The target was an archaeal protein of the haloacid dehalogenase superfamily.

Target sequence: MTDIFMEIERIDGSLRSLEARLDEAEGLARQLVRACGILITNIHRRQDGTKQELEAARAVAGSLIGMGEANENMKLHSLQEYAEAFIFYATMSEGRVPDSAETGVGDRAYLLGMMDAIGELKREVFESLSKNEVARARNYANAMQDMYDACAGIRYQEHVLPGFRRKQDVARVLVESCNAELLHFGRF

Starting minibinder: SDIEELFDLVRDDPRQVKRLLALVLAHIRNGGSTDDPEIRREIRELEPELPPEAREVFKRIFG

The two are predicted to dock like this:
Amino acid sequence: MTDIFMEIERIDGSLRSLEARLDEAEGLARQLVRACGILITNIHRRQDGTKQELEAARAVAGSLIGMGEANENMKLHSLQEYAEAFIFYATMSEGRVPDSAETGVGDRAYLLGMMDAIGELKREVFESLSKNEVARARNYANAMQDMYDACAGIRYQEHVLPGFRRKQDVARVLVESCNAELLHFGRF
Amino acid sequence: SDIEELFDLVRDDPRQVKRLLALVLAHIRNGGSTDDPEIRREIRELEPELPPEAREVFKRIFG
């Protein structure tokens, strides 16, 4: 007789625990997004300490990935921002596009972050040209082209890869803009 | 790295991970200095709450 009331009390306790864990994961995800946004800014500004900032972000991304069976969409945005920061850092500091295994994120976060990193590199192409650093600008534009070309055939529904088609369209325009600017710059 | 080791030692406690991220980033942005009163306060308040093994790594970073 009392077992249904005891069962509901057990369920209520379980759901309170789940709610607490989901709230903690969301808070950590929001903090990671903010940390990666500042990191991207600091990479643009050539600030010291960006390697250590990335190391902290990497560790936190790992903690977030390891947290429970929580809604993957709740994590996707934060891990996408982290993947963007990782790819941008590696391209700026090492002249290479890292694979997804190096970032540790899932395939969706990696692809979405890669398209966003093209936008950050476009800024650096134009910054480099403003300083007459043509070889650096060309290296960034080549990385942008490689990332865009690798993804050019990728097409999936919004619930699989949210916003990716829009990001691809933007990336294509940015790649074309950089190529045109480099061609124009070389005429002189 | 000491930063990665510190986070590994507390990864099962999201509240500590969150607090440590804020402190670590503030410290890095302060040029690796603890001359800021908020950094010193957080170091003082957080260290005793850490597991003993994490405290040793914490001291290597902030001590």

All structures and binding outcomes here were computed, not measured.

## Mutant 1: A22→V and V24→S

Both edits lay in binder helix 2, where A22 grazed target Q31 and V24 grazed target A56. Predicted binding fell sharply relative to the starting design, which remained the reference. The mutant could not be placed reliably, and such faint original contacts did not explain why.

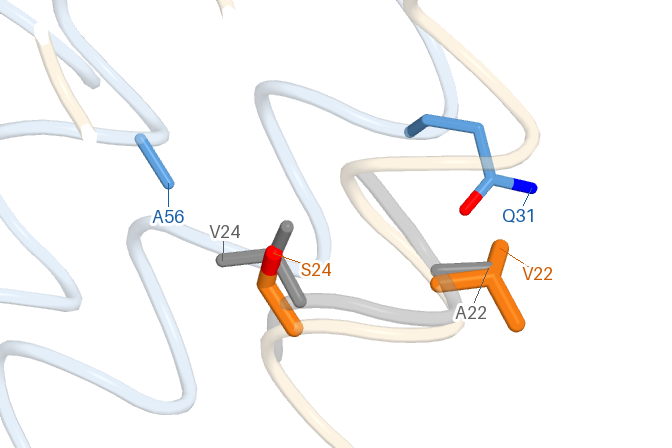
A22→V and V24→S near target Q31 and A56, with old side chains gray, new ones orange and target residues blue. Here and below, any dashes link polar atoms that lie close in one sampled model; the text follows the consensus of the predictions, so the two can differ.

## Mutant 2: F7→M and L21→I

F7, in binder helix 1, lay against target A56, A59 and V60, while L21, in helix 2, met target Q31, A56 and V60. The edits greatly decreased predicted affinity and were dropped. No dependable binding mode emerged. Both preserved hydrophobicity, suggesting that shape mattered on this shared patch, though neither could be blamed individually.

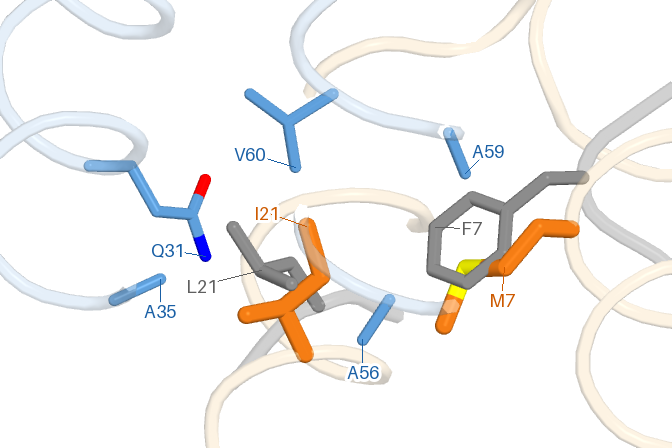
F7→M and L21→I with target Q31, A35, A56, A59 and V60.

## Mutant 3: R15→K and K18→A

In binder helix 2, R15 rested against target E24, and K18 touched target Q31 and made a backbone hydrogen bond with it. The binder's modelled grip tightened, and this mutant became the reference.

K15 stayed against E24 and formed a salt bridge with it. A18 kept the hydrogen bond without the lysine's packing, and binder I3 gained contact with target E55. The charge pairing may have helped, as may the smaller residue at 18, but the two were not separated.

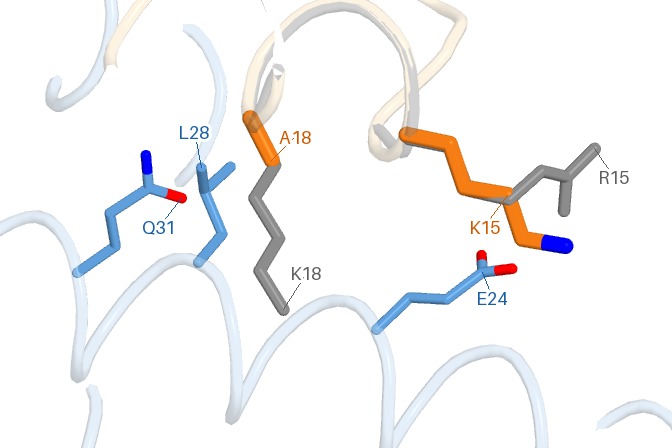
R15→K and K18→A with target E24, L28 and Q31.

## Mutant 4: P14→F

Binder P14, early in helix 2, sat against target E24 and M67. With the edit, expected affinity was far lower, so proline stayed. The binder's position became uncertain. Phenylalanine may have been too bulky, or the helix may have needed proline's constrained backbone.

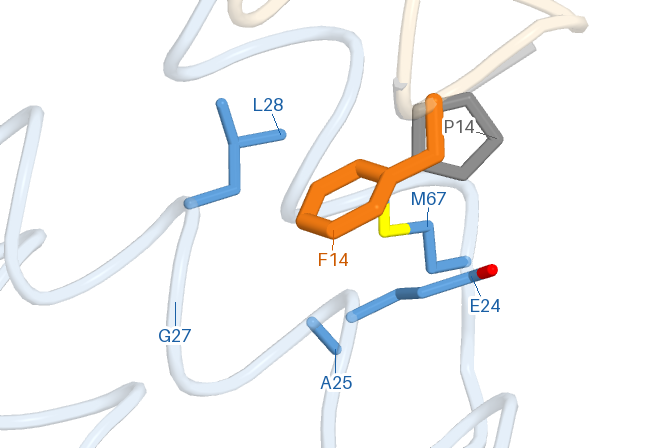
P14→F, laid onto the reference pose, near target E24, L28 and M67.

## Mutant 5: I3→V and V24→L

I3, in binder helix 1, touched target Q52, E55 and A56, while binder V24 only brushed A56. The pair strongly destabilized the predicted complex and was discarded. No reliable arrangement was found. Shortening one side chain and lengthening the other may have spoiled the fit around A56, but their shares were unclear.

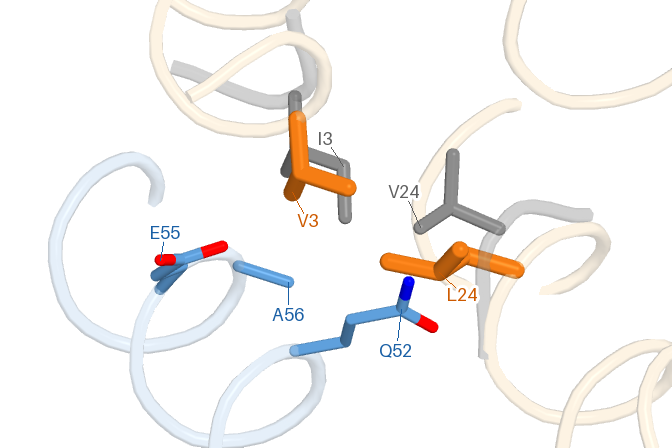
I3→V and V24→L with target Q52, E55 and A56.

## Mutant 6: E4→I and K59→R

Binder E4, in helix 1, lay against target E55, and binder K59, in helix 4, had no lasting contact with the target. The model expected roughly unaltered binding, and the reference stood. I4 still touched E55, and R59 still made no consistent contact. Removing an acid beside a target acid might seem useful, but position 4 appeared to contribute little either way.

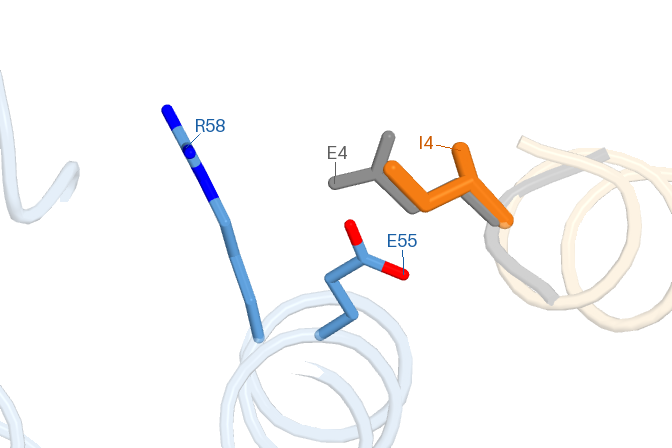
E4→I with target E55 and R58.

## Mutant 7: F7→Y

Binder F7 covered target A56, A59 and V60 with its ring. Per the model, binding moved steeply downward, and the edit was rejected. The mutant had no trustworthy placement. Tyrosine adds only a hydroxyl, which may have lacked room or a hydrogen-bonding partner among these nonpolar side chains.

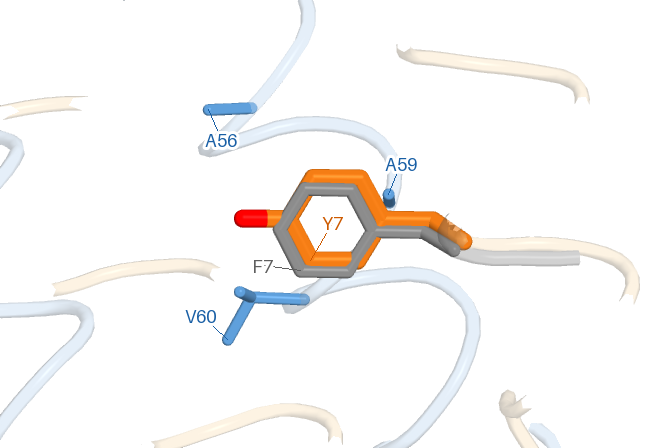
F7→Y with target A56, A59 and V60.

## Mutant 8: P14→Q and R29→E

Binder P14 touched target E24 and M67. Farther along helix 2, R29 lay against target I38 and E53, formed a salt bridge with E53 and hydrogen-bonded to the target backbone at A35. The edits markedly decreased computed affinity, and neither was kept.

The complex was left unresolved. Glutamate at 29 would put like charges together at E53, a plausible cause, but losing the proline could also have mattered.

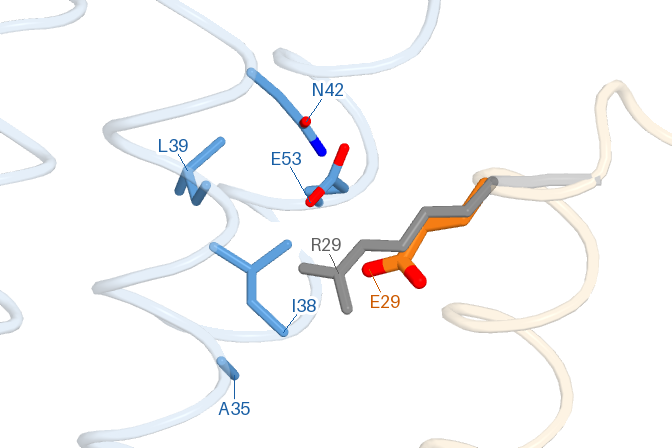
R29→E, laid onto the reference pose, near target A35, I38 and E53.

## Mutant 9: L21→N

Binder L21 sat among target Q31, A56 and V60. The edit greatly loosened the predicted grip and was set aside. The model could not settle on a binding mode. A short, polar amide probably offered too little nonpolar surface to cover A56 and V60.

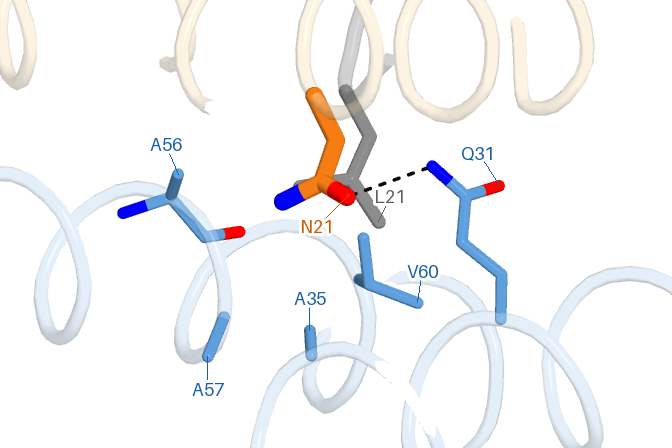
L21→N with target Q31, A35, A56, A57 and V60.

## Mutant 10: K15→R and R29→E

Binder K15 formed a salt bridge with target E24, as binder R29 did with target E53. With both edits, predicted affinity was much lower, and the reference was retained. No credible pose resulted. Arginine at 15 had been tolerated in the starting design, so the charge reversal shared with mutant 8 was the likelier cause, though it was never tested alone.

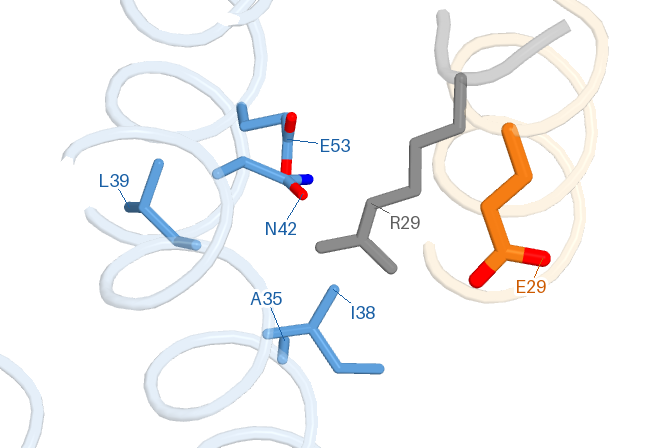
R29→E, laid onto the reference pose, near target A35, I38 and E53.

## Mutant 11: I3→V

This time binder I3, which met target Q52, E55 and A56, was edited alone. The edit severely destabilized the modelled complex and was not kept. Placement was again unreliable. Valine is just one carbon smaller, so isoleucine's reach seemed important, and this edit alone could have accounted for mutant 5.

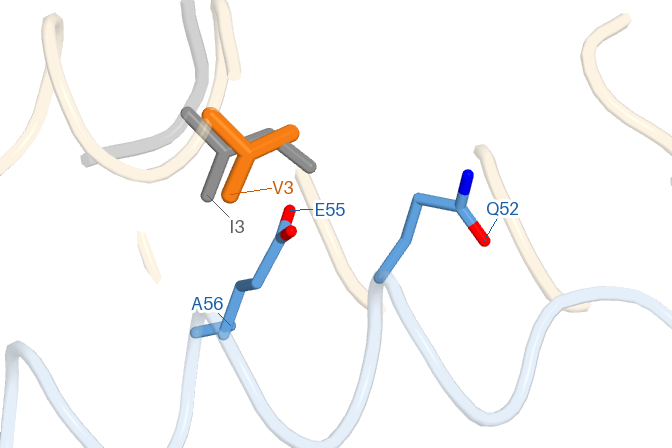
I3→V with target Q52, E55 and A56.

## Mutant 12: R11→Q and A22→I

In the reference, binder loop residue R11 only skimmed target S63, and binder A22 skimmed target Q31. The model expected greatly diminished binding, so both edits were dropped. It gave no firm pose, and the old contacts offered little explanation. As in mutant 1, a β-branched residue had replaced A22, perhaps disturbing helix 2, but neither mutant isolated that change.

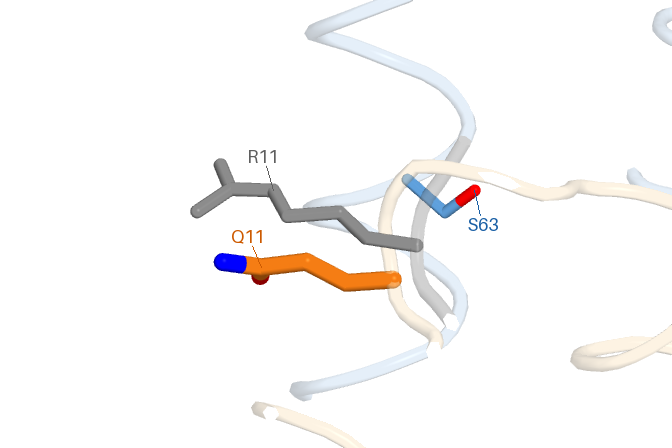
R11→Q with target S63.

## Mutant 13: F7→L and A18→I

Binder F7 rested on target A56, A59 and V60, and binder A18 made a backbone hydrogen bond with target Q31. Predicted binding moved far downward, and the reference held. The binder's location was poorly defined. Leucine may have covered less than the ring did, or branched isoleucine may have fitted badly beside Q31.

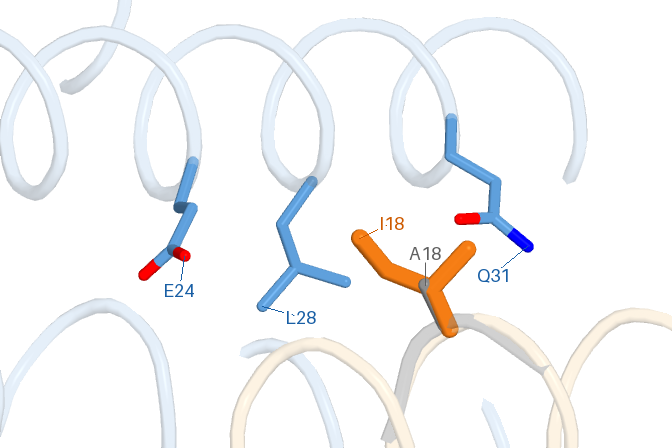
A18→I, laid onto the reference pose, near target E24, L28 and Q31.

## Mutant 14: K15→R and L21→A

Binder K15 paired with target E24, while binder L21 contacted target Q31, A56 and V60. These edits substantially decreased predicted affinity and were discarded.

R15 lost the salt bridge and hardly reached E24, and A21 kept only marginal contact with the leucine's partners. Binder I3 lost target E55 and A56, and binder F7 lost target V60. New contacts from binder V17 to target A59 and binder L25 to target A56 did not compensate. An underfilled center probably shifted the binder, although reverting position 15 may have added to the cost.

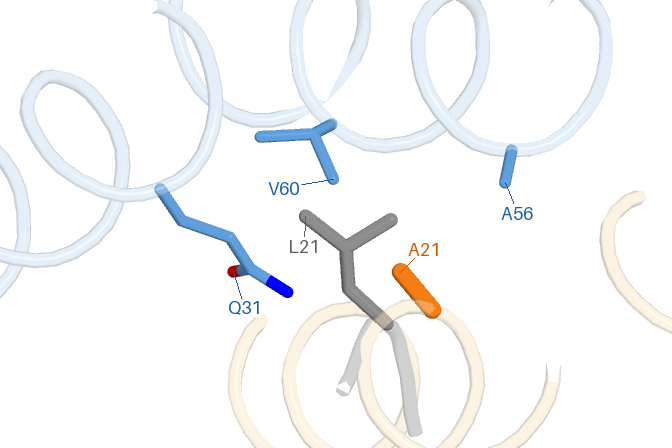
L21→A with target Q31, A56 and V60.

## Mutant 15: R29→P

Binder R29 engaged target A35, I38 and E53. The edit loosened the computed grip considerably, so arginine stayed.

P29 still touched E53 but lost the salt bridge, the hydrogen bond to A35 and the contact with I38. Binder L25 and I28 both lost E53, while binder L21 gained target A35 and binder V24 settled against target A56. The missing arginine interactions probably mattered, and proline may also have distorted the helix.

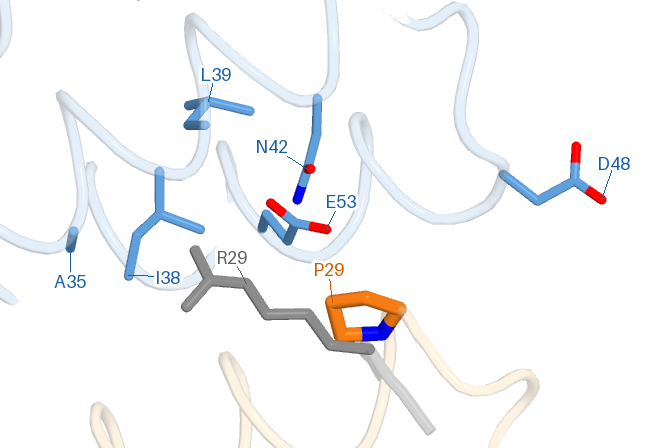
R29→P with target A35, I38, L39, N42, D48 and E53.

## Mutant 16: A18→M

Binder A18 was linked to target Q31 by a backbone hydrogen bond. With methionine there, expected affinity was far lower, and alanine was retained. No convincing complex formed in the model. Length alone was an unlikely reason, since the starting design had carried lysine here, and the contacts left the loss unexplained.

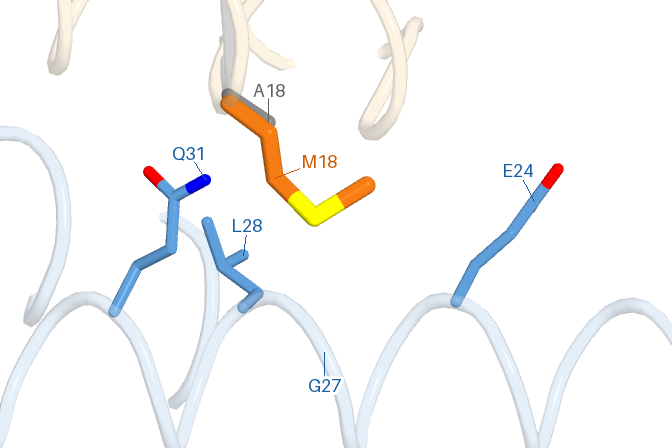
A18→M, laid onto the reference pose, near target E24, G27, L28 and Q31.

## Mutant 17: L21→Y

Binder L21 lay against target Q31, A56 and V60. The edit strongly stabilized the predicted complex, and this mutant became the reference.

Y21 kept those partners and added target L32, A35 and A57, while binder I3 lost target E55 and binder L25 lost target A35. The ring probably filled space between two target helices that leucine had left partly empty. That would also fit the losses seen with asparagine and, in paired edits, alanine and isoleucine.

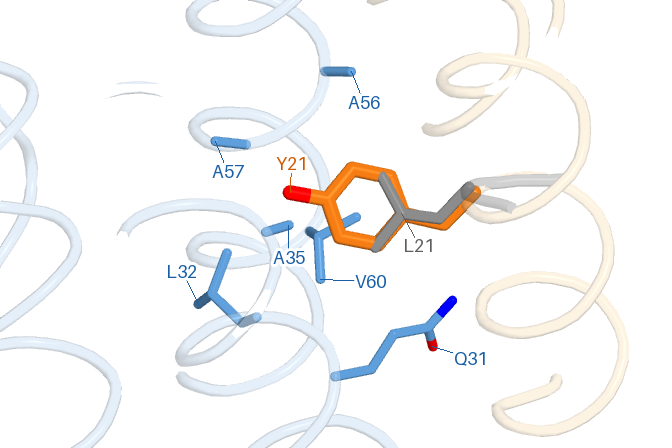
L21→Y with target Q31, L32, A35, A56, A57 and V60.

## What the predictions favored

Mutant 17 was the best design overall, carrying R15→K, K18→A and L21→Y. It had a confidently modelled interface and far better predicted binding than the start.

Final sequence: SDIEELFDLVRDDPKQVARLYALVLAHIRNGGSTDDPEIRREIRELEPELPPEAREVFKRIFG

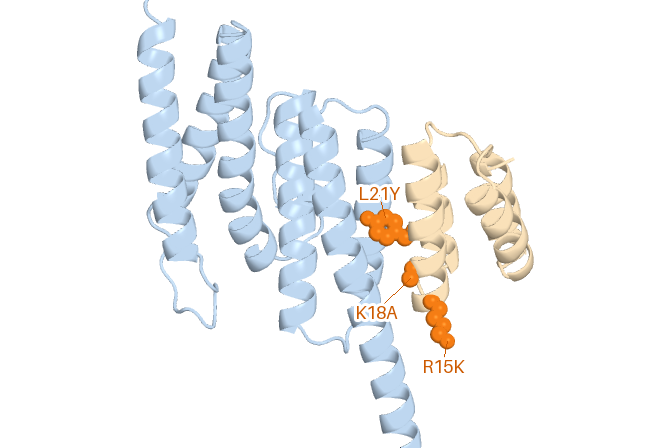
The final complex, with the target pale blue, the binder pale orange and side chains that differ from the start as orange spheres.

The predictions favored a large aromatic residue at binder position 21, reaching across the mostly nonpolar target surface from Q31 to V60. Beside it, they favored phenylalanine at 7 over target A56, A59 and V60, and isoleucine at 3 against target Q52 and A56. Tyrosine suited position 21 but not position 7.

At one end of helix 2, the preferred binder residues were proline at 14 and lysine at 15, both against target E24, although the lysine's salt bridge was absent from the final model. Alanine at 18, favored together with that lysine, kept the backbone hydrogen bond to target Q31. At the other end, arginine at 29 paired with target E53. Binder V17, L25 and I28 added nonpolar contacts but were never varied.

In the binder, the predictions disfavored valine at 3, phenylalanine at 14, methionine at 18, asparagine at 21 and proline at 29. Paired edits also cautioned against replacing the ring at 7, alanine at 21, an acid at 29, and changes at 22 and 24.